Shaping a minibinder against a Janibacter DUF4878 protein

The target is a DUF4878 domain-containing protein from Janibacter, possibly just one domain of it. Its site spans helices, strands and loops, and mixes hydrophobic side chains with polar and charged ones.

The target sequence is: MKKIATIIAASALTIGLAGCGGGNDAEKTVETFGQALKDKDFKTVCDTIDPELVKTIEAGSPDGQSCADAMKASEDELTGEIGEDDEINIVKSEIAEDEKTATVTVKNKDDKEQDIKLKKVEDSWKITF

The starting binder, 71 residues long, is: QKKRKKILKLLKALVNGPNISEEEKEEIEDFVSEFTGEKYDLNDPEDTKEVFKILVKLIFKELVELFFKNN

Computed backbone of the complex, before any changes:
Amino acid sequence: MKKIATIIAASALTIGLAGCGGGNDAEKTVETFGQALKDKDFKTVCDTIDPELVKTIEAGSPDGQSCADAMKASEDELTGEIGEDDEINIVKSEIAEDEKTATVTVKNKDDKEQDIKLKKVEDSWKITF
Amino acid sequence: QKKRKKILKLLKALVNGPNISEEEKEEIEDFVSEFTGEKYDLNDPEDTKEVFKILVKLIFKELVELFFKNN
């Protein structure tokens, strides 16, 4: 077996915690969320977002619908723009000093970056606004 | 980012129900009217249901666009 040289540690080590384990748990939440959207797995989408948002959606739902049911009601509008070629491209992440908030930066296929905010809820990272 | 925060603020206000101020009701009505081109009255329960569904759809649409579409 070939020795495992440090593969890509240098750039990850200069910008926060991304170099530990090939991605931190905040990045894993972002990947899970994006893959769930591609798979139309709205239950997983709702499990990866801020529970306060889920509670708000469900508390106000006029038909007693779950978060997943609410997304399914608009499925065509929400997922009709997702191409099968679309990939989630995580560029970097930063975890705040208090380890309660994080920002994951993603890039679309036009090389434009967007920041995704997360907060830690009961040891799990959830996507927030 | 500020569009998503605004939609969340309006959704939270709407769910708070009968305790929202008349100013908040107008803000919600105006915001949704700009999106749909229709007029809403949050004192009408059917309009309130429709506005809620629209705000929820808008929140999810913003989340999808973060990952998959450049606005």

Every structure and outcome here is a computed prediction, and none comes from an experiment. Each candidate makes a few replacements in the working design, the best so far. Target residues are identified as such; all others belong to the binder.

What does K49S/K69S do, in helix 3 and the tail after it? Computed binding holds level, so the working design stays. S49 only grazes target P62, where the lysine rested, while S69 turns a faint contact with target N108 into a hydrogen bond. The two effects may cancel.

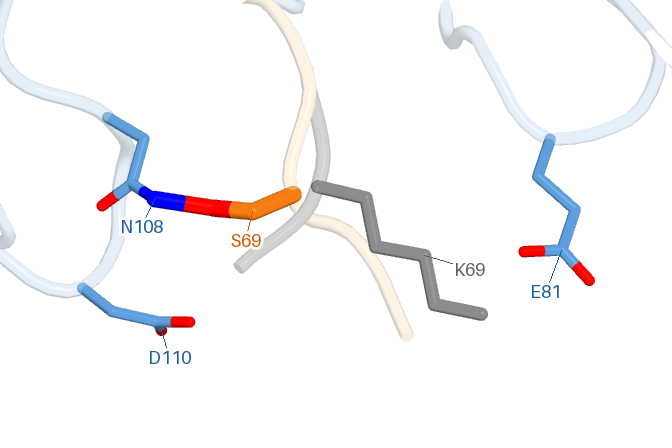
K69S, with the old side chain gray, the new one orange, and target E81, N108 and D110 blue. Here and below, any dashes link polar atoms that lie close in one sampled model; some don't hold up in repeat predictions, and the text doesn't count them.

How does K5L/K57L fare, in helices 1 and 3? It is expected to bind about as well and is not kept. L5 scarcely reaches target F129. L57 lies against target E77 and L78, but the salt bridges from positions 57 and 61 to target E77 disappear. New hydrophobic contact perhaps offsets the lost charge pairing.

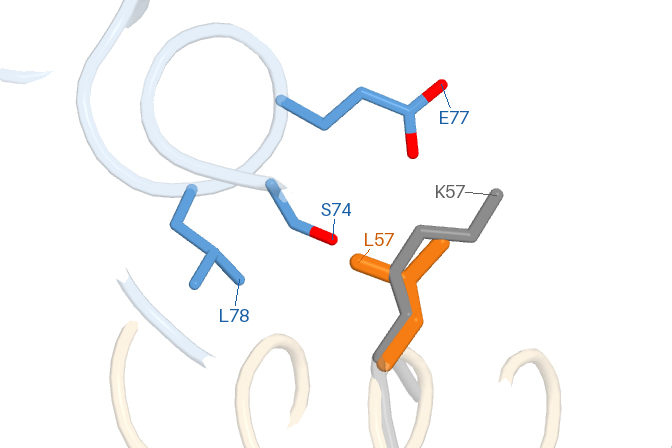
K57L beside target S74, E77 and L78.

What about three tyrosines, R4Y/F60Y/F67Y, in the same helices? Computed binding hardly moves, and none is retained. Y4 adds target L53, and Y60 hydrogen-bonds to the backbone of target L37 but leaves target I57. Y67 gains target L37 while losing target V30, G34 and I88, so contacts seem merely to be traded.

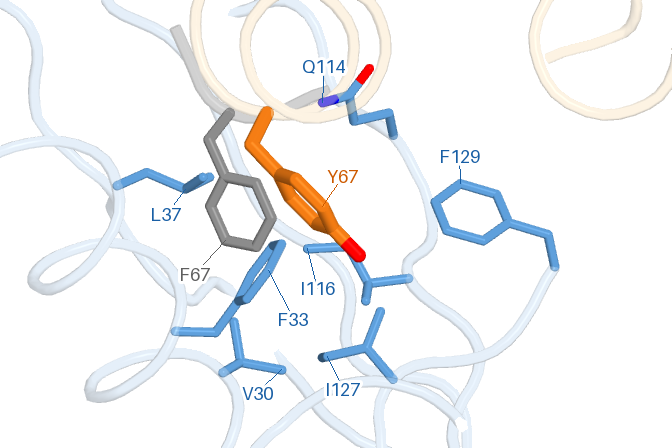
F67Y among target V30, F33, L37 and I116.

What follows from L66M/F67V, at the end of helix 3? Computed binding goes up, and this becomes the working design. Where L66 met polar target Q114, flexible M66 reaches hydrophobic target I116 and F129. The smaller V67 gives up some contacts but keeps target F33 and I88. The pair plausibly fits this nonpolar patch better, though neither can be credited alone.

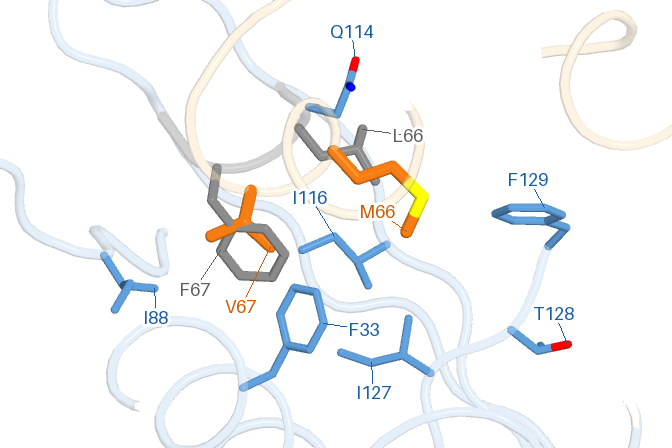
L66M/F67V with target F33, I88, Q114, I116 and F129.

How does N16F/K61I/F68Y/K69P play out, across helix 1, helix 3 and the tail? This candidate is expected to be a stronger binder, and all four replacements carry forward. F16 covers target T56 and A59, where asparagine had no lasting contact. Y68 keeps most of the old ring's neighbors and adds a hydrogen bond to the backbone of target G34, while P69 settles against target V106 and N108. These gains apparently outweigh losing the lysines' salt bridges to target E77 and E81.

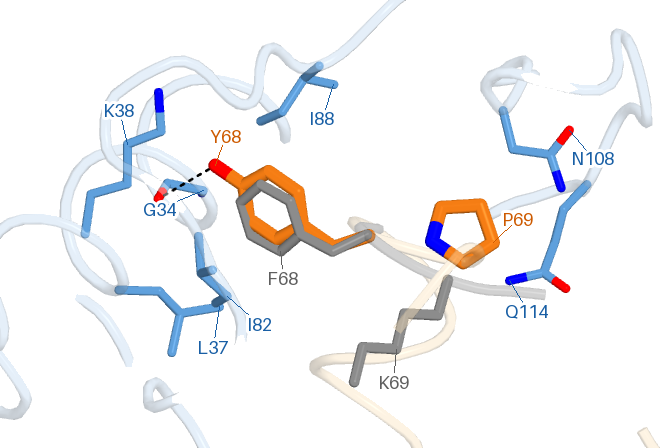
F68Y/K69P with target G34, L37, I82, I88 and N108.

What happens with I59T/E65R, both in helix 3? Computed binding is about unchanged, and the working design stands. T59 touches target L53 and F129, as isoleucine did. R65 exchanges a backbone hydrogen bond to target Q114 for a salt bridge with target E81, without evident net benefit.

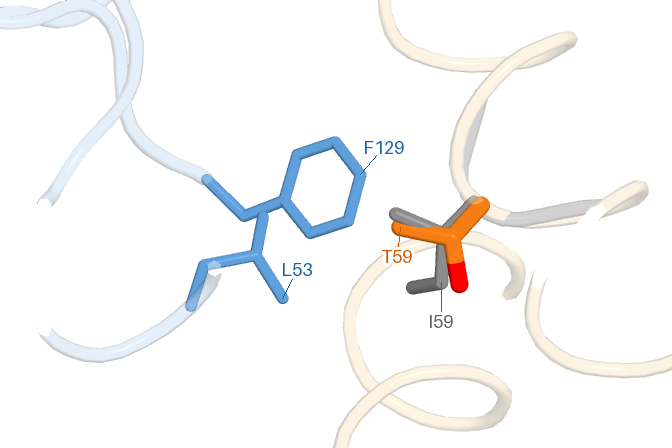
I59T beside target L53 and F129.

And I54V/I59T/F60L, along that helix? Computed binding goes down, so it is set aside. Position 54 stays off the target, and T59, previously tolerated, shifts from target L53 to I57. L60 loses target C67 from the pocket the phenylalanine occupied, suggesting that leucine fills it less well.

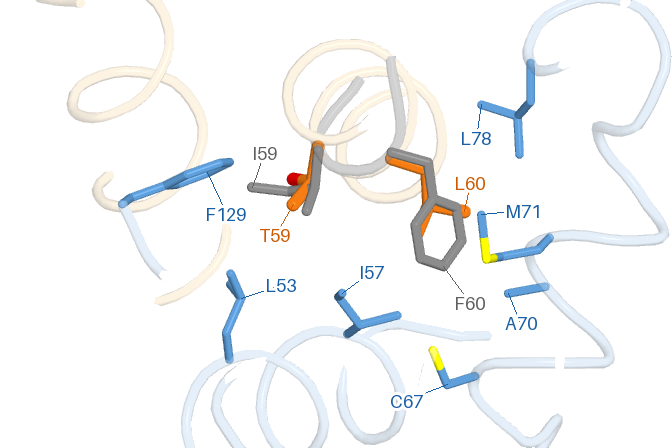
I59T/F60L with target L53, I57, C67, M71 and L78.

What comes of K49V/E62F/L63H/N71H, in helix 3 and the tail? It is expected to be a much weaker binder and is dropped. L63 sat among target F33, I49 and F129; the more polar histidine keeps only the last, and the binder shifts position. F62 loses target F129, V49 only skims target P62, and position 71 stays unengaged. Polarity in a hydrophobic pocket is one likely cause.

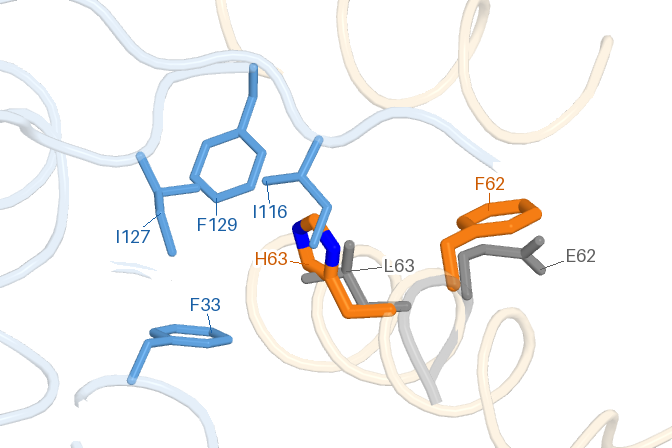
E62F/L63H near target F33, I116, I127 and F129, with the old binder overlaid on the new pose.

Where does I59V/L63K/E65F take helix 3? Computed binding goes down sharply, and nothing is kept. V59 loses target L53, and F65 leans on target E81. K63 hydrogen-bonds to the backbone of target T128 but leaves target I49. Putting a charge among target F33, I127 and F129 probably costs more than that bond returns.

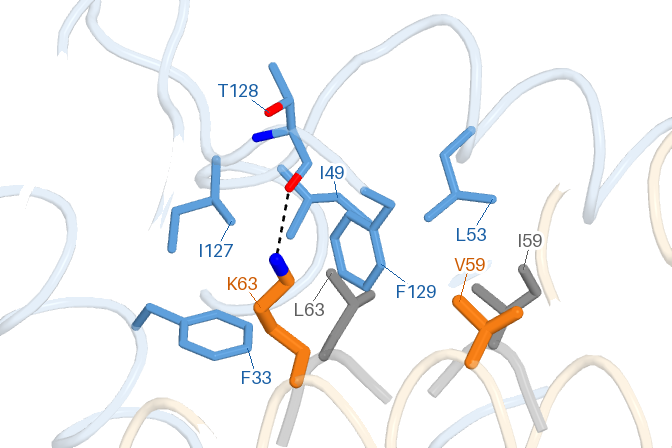
I59V/L63K with target F33, I49, L53, T128 and F129.

What does K57R/L63W/V67T do there? A far weaker binder is expected, leaving the working design in place. R57 preserves the salt bridge to target E77, while polar T67 loses target I116. W63 adds target L53 and I127, but F60 loses target C67 and A70. The bulky tryptophan may unseat its neighbors even while touching more itself.

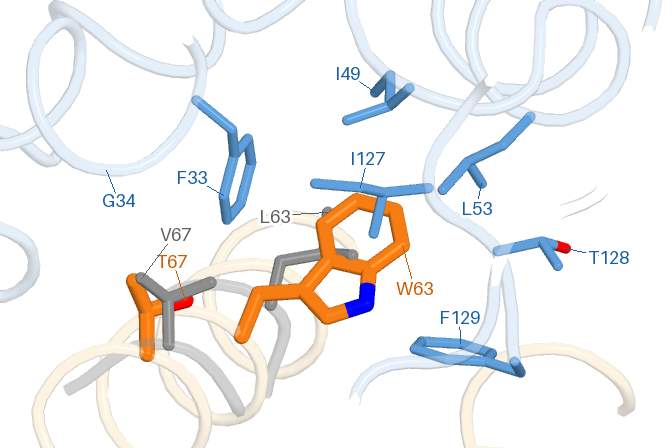
L63W/V67T with target F33, I49, L53, I127 and F129.

How about V15A/E65R, in helices 1 and 3? Computed binding stays much the same, and neither is adopted. Valine rested on target A59 and G60, whereas the short A15 only brushes that surface. R65 again pairs with target E81, possibly compensating.

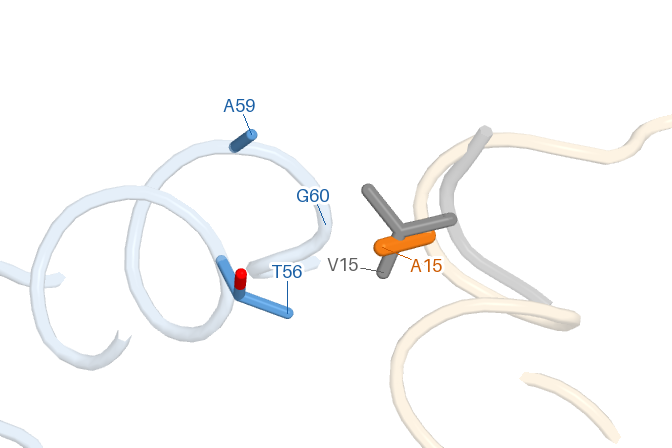
V15A facing target T56, A59 and G60.

What is the effect of L8M/K57R/E62Y, in the same two helices? Computed binding goes down, and the candidate is discarded. M8 adds target E52 and L53, and R57 keeps the lysine's partners. However, Y62 has no stable contact, and both it and M66 come away from target F129, which may outweigh the gains.

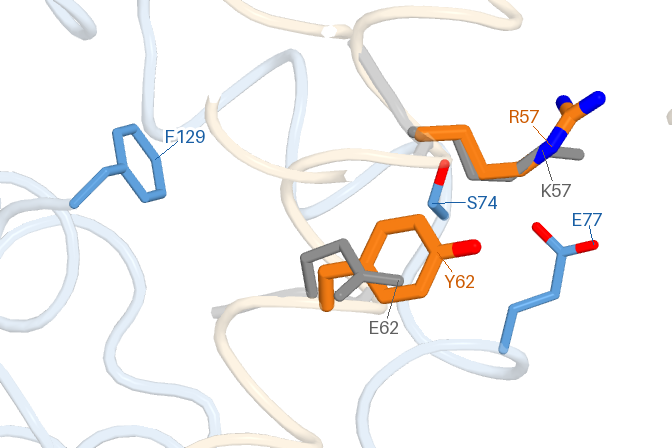
K57R/E62Y with target S74, E77 and F129.

What if those helices carry R4P/K53G/F60N? The result is expected to be a weaker binder and is not retained. P4 still meets target F129, but G53 forfeits the salt bridge to target D63. Small, polar N60 loses target I57, C67 and A70. An underfilled pocket is a plausible cause, and proline and glycine can also destabilize helices.

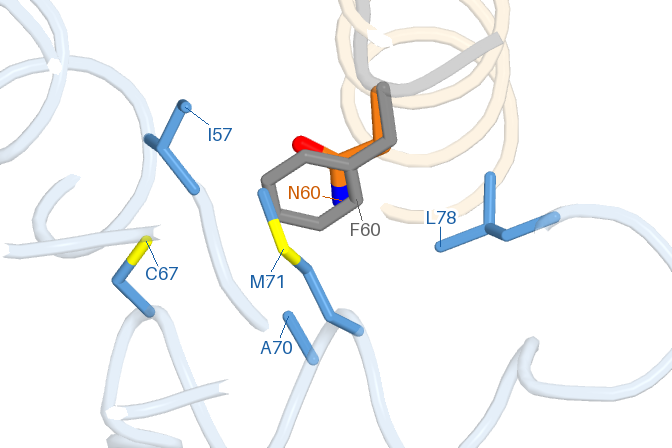
F60N among target I57, C67, A70, M71 and L78.

How does helix 3 respond to K53Y/I59V/E65R? Computed binding goes up, making this the working design. Y53 trades the salt bridge with target D63 for a hydrogen bond and lays its ring against target P62. V59 retains target L53 and F129. R65 pairs with target E81, which I61 and V64 now touch too. Since earlier candidates with E65R came out level, that salt bridge alone seems an incomplete explanation.

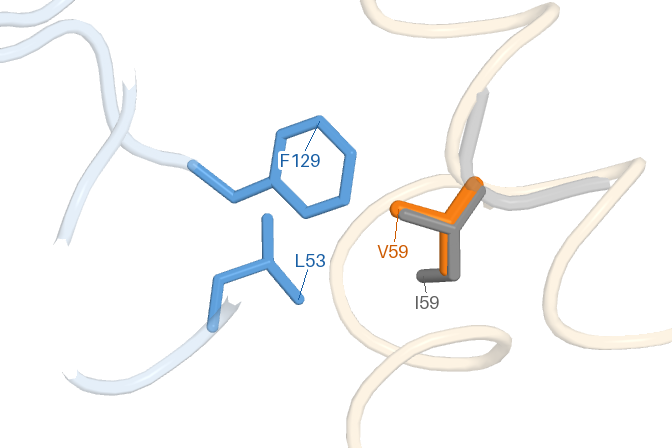
I59V beside target L53 and F129.

What does R4Y/L8I/E62D bring to helices 1 and 3? Computed binding goes down, so the working design holds. I8 adds target L53, but Y4 lacks the arginine's hydrogen bond to target Q114, and the shorter D62 misses target F129. V59 also loses target L53 and F129, which suggests a looser fit around this patch.

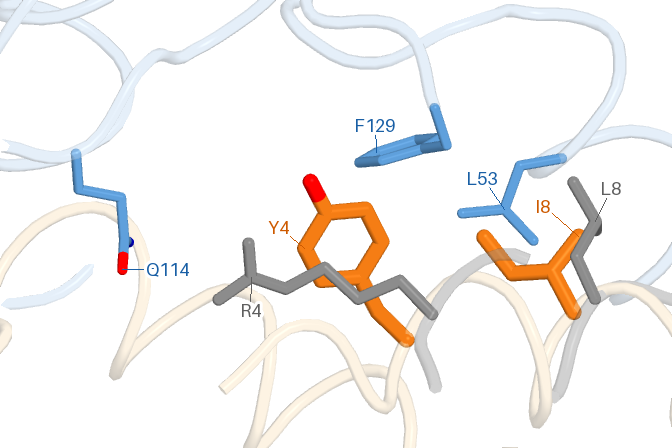
R4Y/L8I with target L53, Q114 and F129.

And K12T/F16T/L63I/V67F, in those same helices? A weaker binder is expected, and it is passed over. Position 12 remains marginal, T16 gives up target T56 and A59, and I63 loses target I49. F67 reaches target I127 in place of target V30. Shape may matter even among hydrophobic side chains, though the four effects cannot be separated.

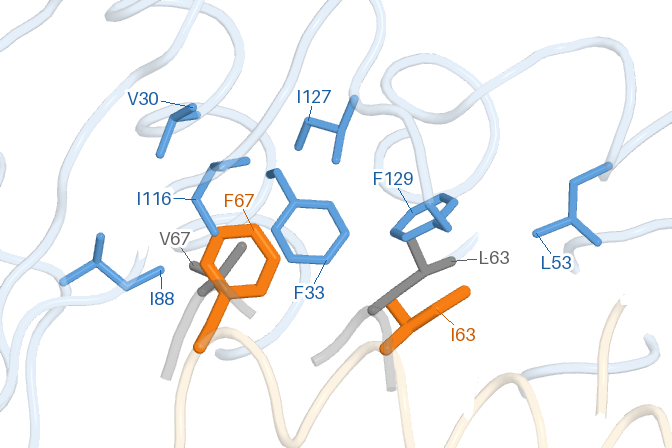
L63I/V67F with target V30, F33, I88, I127 and F129.

What happens with F35Q/Y53K, in helices 2 and 3? Computed binding is essentially steady, and the working design is unchanged. Position 35 has no regular target contact either way, and K53 restores the salt bridge to target D63. Either lysine or tyrosine appears to suit this loop.

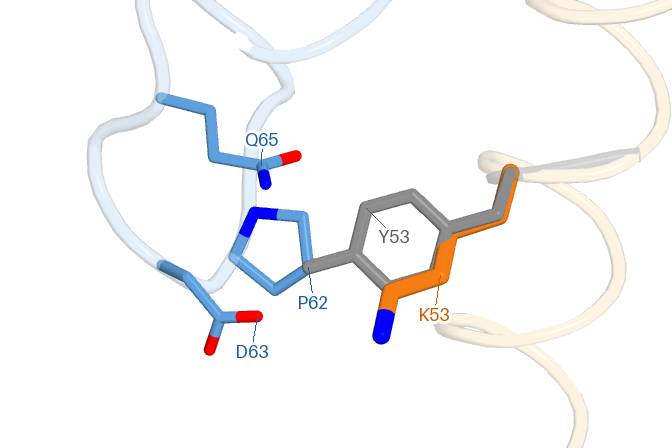
Y53K beside target P62, D63 and Q65.

The best design overall carries N16F/K53Y/I59V/K61I/E65R/L66M/F67V/F68Y/K69P. It is expected to be a far stronger binder than the start, and its interface is predicted with confidence.

Its sequence is: QKKRKKILKLLKALVFGPNISEEEKEEIEDFVSEFTGEKYDLNDPEDTKEVFYILVKLVFIELVRMVYPNN

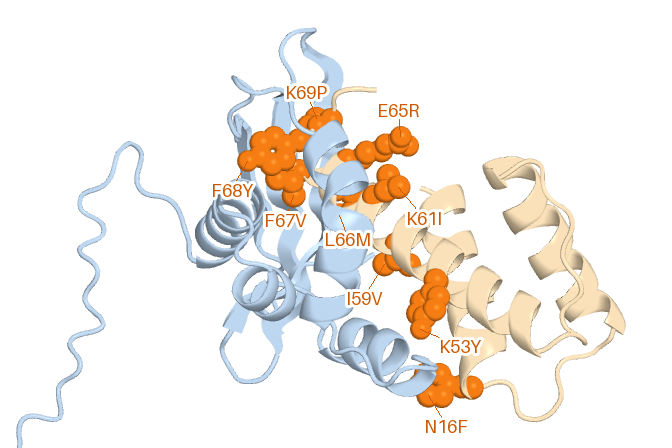
The final complex, with the target pale blue, the binder pale orange, and side chains that differ from the start as orange spheres.

The predictions favor a hydrophobic face on helix 3, although replacements always came in groups, so each preference is an inference. Position 60 seems to need an aromatic ring against target M71 and L78, and position 63 a leucine among target F33, I49 and F129. Around them, compact V59 and V67 and flexible M66 suit the nonpolar surface. In the tail, Y68 offers a ring and a hydrogen bond to target G34, with P69 against target V106 and N108. From helix 1, F16 covers target T56 and A59.

At the edges, the predictions accept lysine or tyrosine at 53 near target D63 and arginine at 65 near target E81, and individual salt bridges appear exchangeable. They favor keeping E62 beside target F129, and avoiding smaller side chains at 60 and, above all, polar, charged or oversized ones at 63.